User: What chemical problem does this site on a cyclic nucleotide-binding domain-containing protein from Hyphomicrobiales pose for a 72-residue minibinder?

Target: MNAGAFNFAVLSRPEVPERSVAAGSVIFREGEPATEMFVVKSGTVAIRADNHLIAELKENEIFGEMALIDKTSRSATATAETDVTLIPVSEKQFLFLVSETPFFALSVMRVLVHRLRLLNRIG

Starting binder: SRLDRIEETVLRIADFGDILYFLVRRRLAERGESGSEAGRQLIEVYDEILRDAEAVLRKVARLRAEEARAAQ

Reply: The binder must cover a greasy, largely helical surface, including the target's Met66, Met109, Leu112 and Leu116, while accommodating its charged Glu30, Asp70, Glu100 and Arg117. All structures and outcomes here are computed, with no experimental test behind them.

Each mutant is compared with the reference, the best design so far. Mutated residues belong to the binder, and the residues they touch belong to the target.

User: Is affinity retained with phenylalanine in place of both Gly17 and Asp52, and tryptophan in place of Gln41?

Reply: Gly17 grazes Met109 and Leu112, Gln41 hydrogen-bonds to Arg110, and Asp52 touches Leu116 and pairs with Arg117. Predicted affinity falls sharply. All three rings find contacts, but the salt bridge disappears, and the binder's Tyr46 and Ile49 lose Met109. Crowding and the lost charge pair may both contribute.

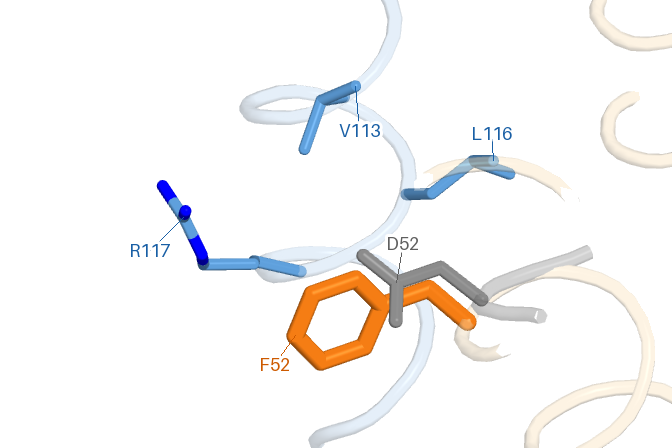
Phenylalanine (orange) in place of Asp52 (gray), beside the target's Val113, Leu116 and Arg117 (blue). The close-ups each come from a single predicted structure, whose polar contacts are dashed; the text follows the consensus of the predictions, so the two can differ.

User: Do aspartate in place of Arg2 and lysine in place of Arg12 make a stronger partner?

Reply: Arg2 touches His52, while Arg12 pairs with Asp70 and hydrogen-bonds to Thr72 and Ser75. The prediction is an equivalent partner, so the reference stays. Asp2 keeps His52 and Lys12 only brushes Ser75, suggesting that arginine's network is dispensable here.

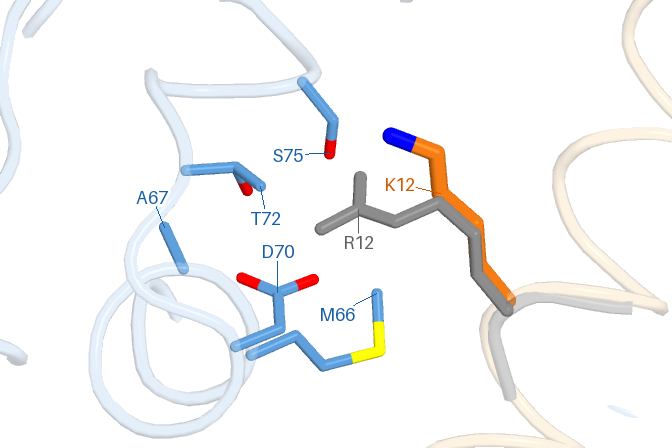
Lysine in place of Arg12, near the target's Asp70, Thr72 and Ser75.

User: Summarise the effect of leucine in place of both Ile13 and Phe16, with phenylalanine in place of Leu42.

Reply: Ile13 and Phe16 share Met66 and Leu112, among other partners, and Leu42 meets Leu106 and Met109. Modelled binding is essentially unaltered. Both new leucines keep Met66 but lose Leu112, while Phe42 retains both partners. These sites seem to accept other hydrophobic shapes.

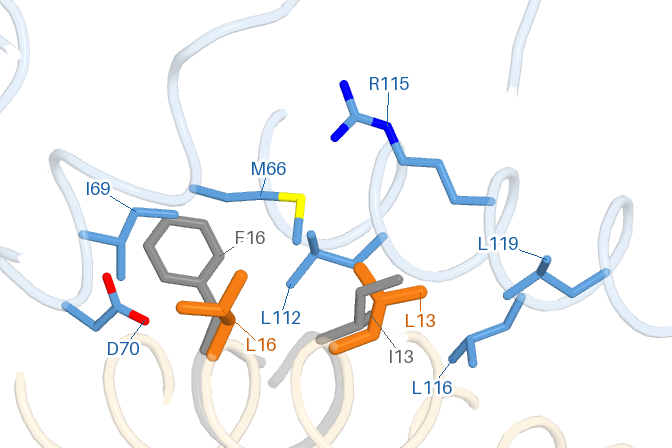
Leucine in place of Ile13 and Phe16, near the target's Met66, Ile69 and Leu112.

User: Which way does binding move with asparagine in place of Arg5, tryptophan in place of Val24 and tyrosine in place of Val56?

Reply: Arg5 pairs with Glu30, Val24 touches Pro102, and Val56 meets Leu119 and Asn120. Predicted binding moves downward. Trp24 and Tyr56 add hydrogen bonds to the target's backbone, but Asn5 merely grazes Asp50. The lost salt bridge or the added bulk could be responsible.

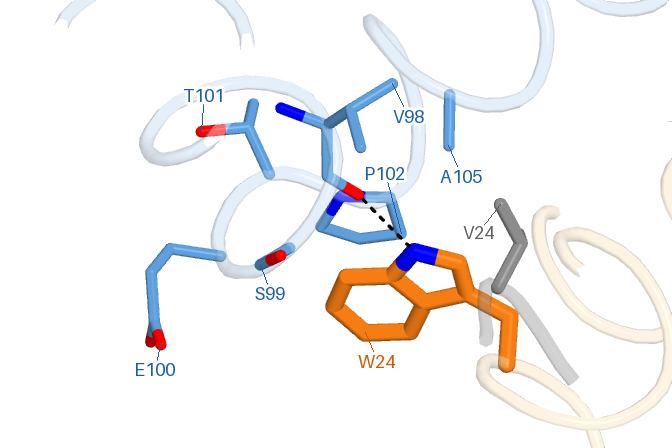
Tryptophan in place of Val24, near the target's Val98, Pro102 and Ala105.

User: Does the binder stick better with leucine in place of Thr9 and histidine in place of Phe16?

Reply: Thr9 touches Leu119, and Phe16 lies among Glu65, Met66, Ile69, Phe94, Val108 and Leu112. Predicted binding improves, making this mutant the reference. Leu9 keeps Leu119, while His16 retains Met66 and Ile69 and hydrogen-bonds to Asp70. Either greasier packing or the new polar contact might explain the gain.

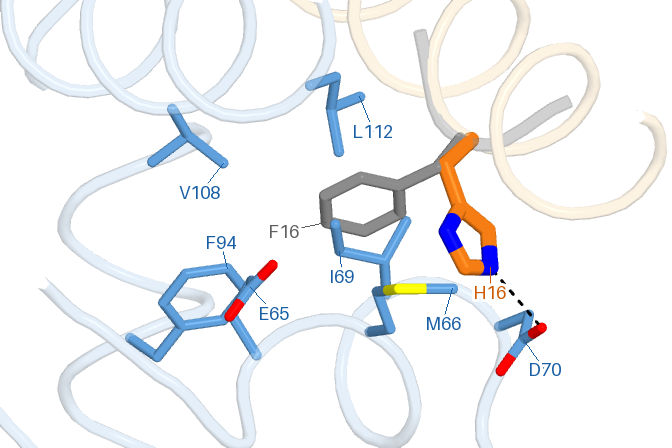
Histidine in place of Phe16, near the target's Met66, Ile69 and Asp70.

User: Are threonine in place of Val10, leucine in place of Ile13 and glutamate in place of Arg58 tolerated?

Reply: Val10 touches Leu116, Ile13 meets Met66, Leu112 and Leu116, and Arg58 has no lasting partner. They are tolerated, with computed affinity about unchanged. Thr10 keeps Leu116, Leu13 trades Leu112 for Arg115, and Glu58 stays free. Similar sizes probably preserve the fit.

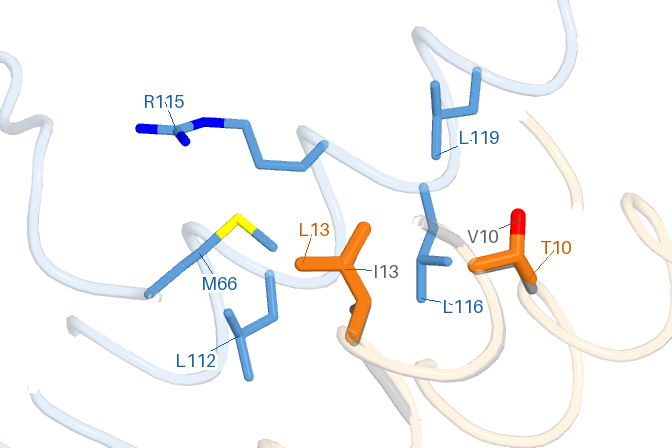
Threonine in place of Val10 and leucine in place of Ile13, near the target's Met66 and Leu116.

User: Does the target get a stronger partner with leucine in place of Arg5, tyrosine in place of His16 and asparagine in place of Leu20?

Reply: Arg5 bonds to Glu30 and Ser75, His16 bonds to Asp70, and Leu20 covers Val98, Val108 and Met109. A weaker partner is predicted. Leu5 and Tyr16 pack without those polar bonds, and Asn20 keeps only Met109. An amide probably suits that greasy patch poorly, though its effect is not isolated.

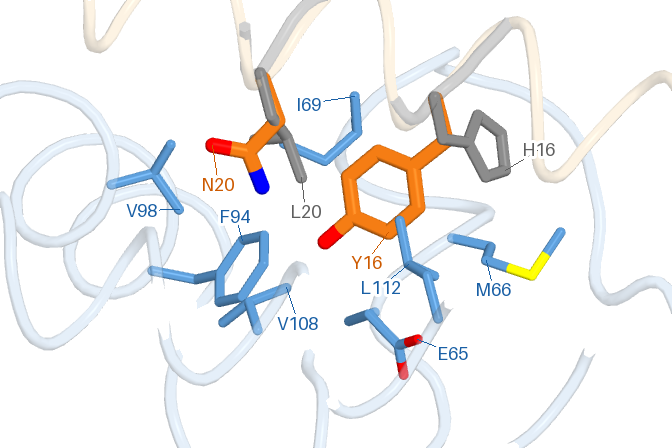
Tyrosine in place of His16 and asparagine in place of Leu20, near the target's Ile69, Val98 and Val108.

User: What follows from phenylalanine in place of His16 and lysine in place of Phe22?

Reply: His16 contacts Met66, Ile69 and Asp70, whereas Phe22 has no regular partner. Expected binding is much the same. Phe16 regains its original packing, and Lys22 stays unengaged. Histidine's hydrogen bond therefore seems unlikely to explain the earlier gain alone.

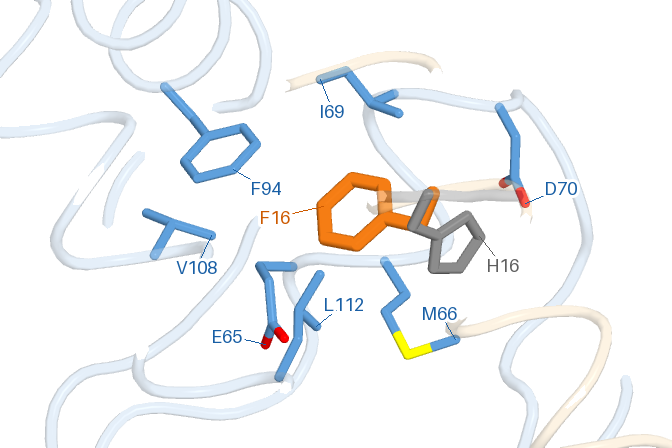
Phenylalanine in place of His16, near the target's Asp70, Phe94 and Val108.

User: Where do tryptophan in place of Gln41 and isoleucine in place of Val45 push binding?

Reply: On the second helix, Gln41 hydrogen-bonds to Arg110, and Val45 rests against Met109 and Arg110. Predicted binding stays put. Trp41 reaches Met1 and Ile45 adds Leu106, perhaps offsetting the lost bond. This hints that the first mutant suffered mainly from one or both phenylalanines.

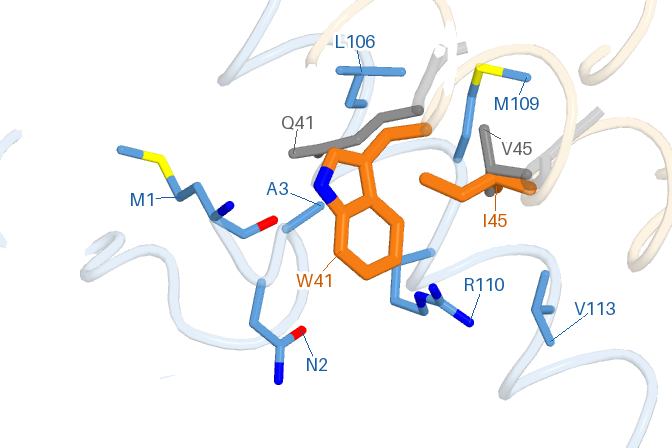
Tryptophan in place of Gln41 and isoleucine in place of Val45, near the target's Met1, Leu106 and Arg110.

User: Do valine in place of Ile6 and glutamine in place of Arg12 improve the grip?

Reply: Ile6 touches Ile122, and Arg12 bonds to Asp70 and Thr72. Modelled binding stays roughly level. Val6 meets Leu119 and Ile122, while Gln12 touches Met66 and hydrogen-bonds to Asp70. A neutral donor apparently suffices there.

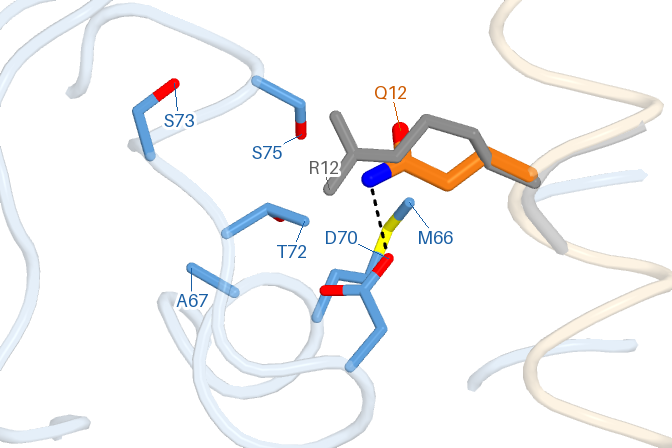
Glutamine in place of Arg12, near the target's Met66, Asp70 and Thr72.

User: Does affinity survive aspartate in place of Leu9, leucine in place of Ile13 and asparagine in place of His16?

Reply: Leu9 touches Leu119; Ile13 meets Met66, Leu112 and Leu116; His16 hydrogen-bonds to Asp70. Predicted affinity even improves, and this becomes the reference. Asp9 only skims Ala49 and Leu119, Leu13 adds Arg115, and Asn16 lies against Met66, Ile69 and Asp70. The binder's Arg12 also gains Met66 and a bond to Ser73's backbone. The first helix may sit better, but no single mutation can take the credit.

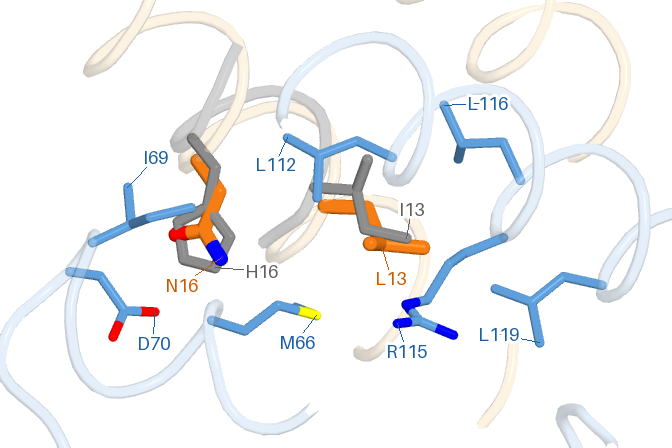
Leucine in place of Ile13 and asparagine in place of His16, near the target's Met66, Asp70 and Arg115.

User: Is the binder a stronger partner with threonine in place of Ile6 and lysine in place of Arg26?

Reply: Ile6 now just grazes Leu119, and Arg26 lacks a stable contact. The two designs are predicted to be equivalent. Thr6 touches Ile122 and Lys26 remains free, so both positions look peripheral.

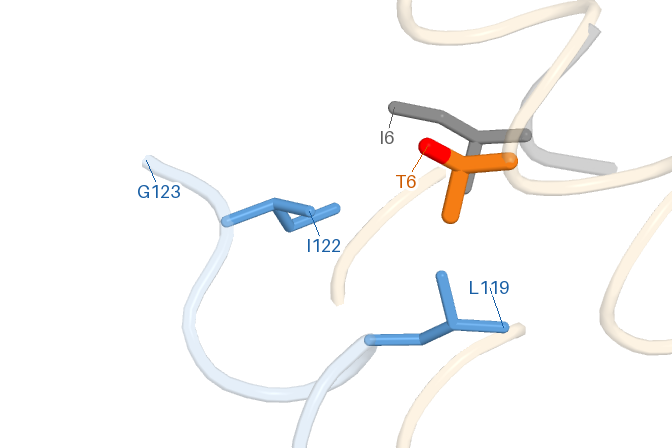
Threonine in place of Ile6, near the target's Leu119 and Ile122.

User: Sum up threonine in place of Val10 with phenylalanine in place of Tyr21.

Reply: Val10 rests on Leu116, and Tyr21 brushes Met109. Computed binding is effectively unaltered. Both contacts persist, suggesting that a hydroxyl matters little at either position.

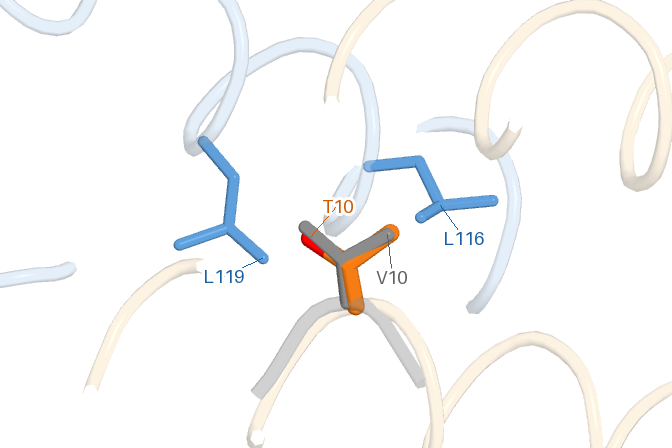
Threonine in place of Val10, near the target's Leu116 and Leu119.

User: Which way does binding go when threonine in place of Val10 accompanies glycine in place of Asp47?

Reply: Val10 again touches Leu116, while Asp47 has no consistent partner. Predicted binding holds steady. Thr10 keeps Leu116, and Gly47 stays off the interface. Glycine can destabilise a helix, but no cost is apparent here.

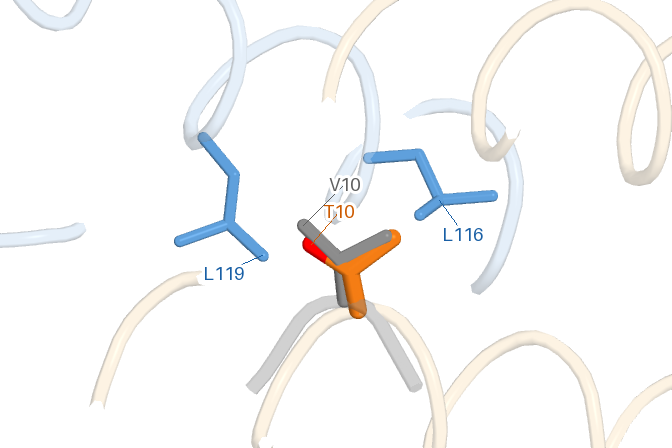
Threonine in place of Val10, beside the target's Leu116 and Leu119.

User: Does the binder hold better with leucine in place of Arg12 and serine in place of both Leu13 and Asp52?

Reply: Arg12 bonds to Asp70, Thr72 and Ser73; Leu13 covers Met66, Leu112, Arg115 and Leu116; Asp52 pairs with Arg117. Binding is predicted to worsen. Leu12 makes only glancing contacts, and each serine keeps just Leu116. Losing salt bridges and hydrophobic packing together is the likely cause.

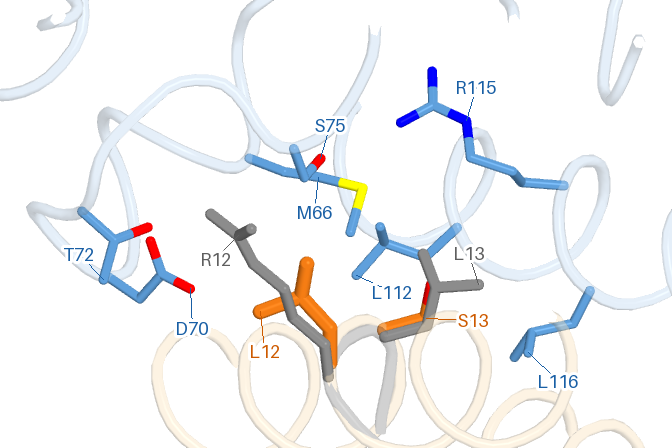
Leucine in place of Arg12 and serine in place of Leu13, near the target's Met66, Asp70 and Leu116.

User: Do isoleucine in place of Arg2 and phenylalanine in place of Tyr21 strengthen the pairing?

Reply: Arg2 lightly touches Ile122, as Tyr21 does Met109. Expected strength is about equal. Ile2 meets His52, and Phe21 still only skims Met109, contacts probably too marginal to matter.

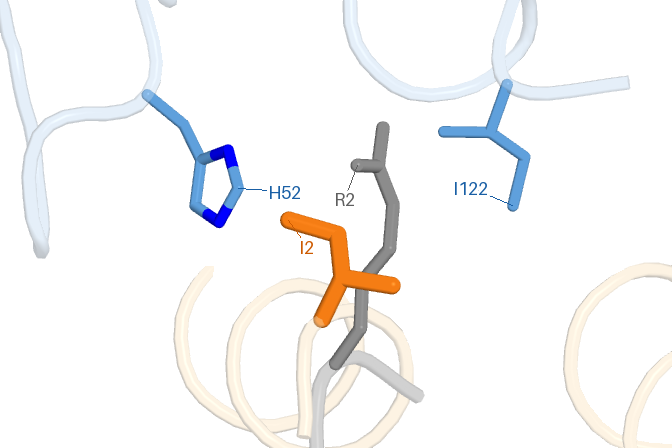
Isoleucine in place of Arg2, near the target's His52 and Ile122.

User: Which design is best overall?

Reply: The current reference, which is predicted to bind far better than the start. It carries aspartate in place of Thr9, leucine in place of Ile13 and asparagine in place of Phe16.

Final binder: SRLDRIEEDVLRLADNGDILYFLVRRRLAERGESGSEAGRQLIEVYDEILRDAEAVLRKVARLRAEEARAAQ

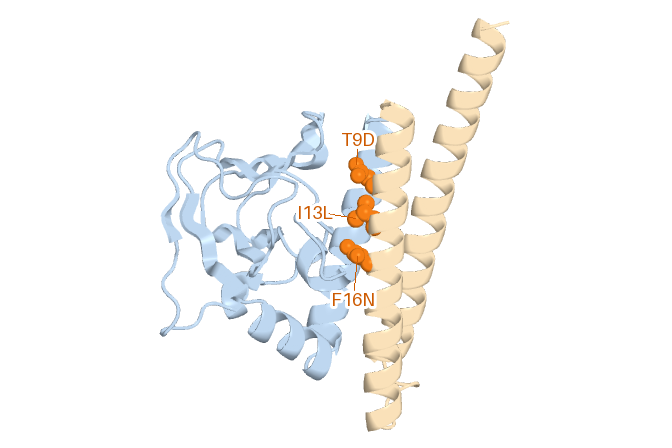
The final complex, with the target pale blue, the binder pale orange and side chains changed from the start as orange spheres.

User: What does this target want from a binder?

Reply: The predictions favor a hydrophobic core with polar edges. The binder's Leu13 and Leu20 on one helix, and Leu42, Val45 and Ile49 on the other, cover the target's Met66, Val98, Met109, Leu112 and Leu116. Around them, the binder's Arg5 pairs with Glu30, Arg12 with Asp70, Arg27 and Arg31 with Glu100, and Glu48 and Asp52 with Arg117.

In the combinations tried, binder position 12 also accepts lysine or glutamine. Position 16 accepts several chemistries, with asparagine faring best alongside Asp9 and Leu13.

The predictions disfavor small polar residues at binder positions 13 and 20, bulk at 17, and loss of charge at 5 or 52, although each warning comes from mutations made together.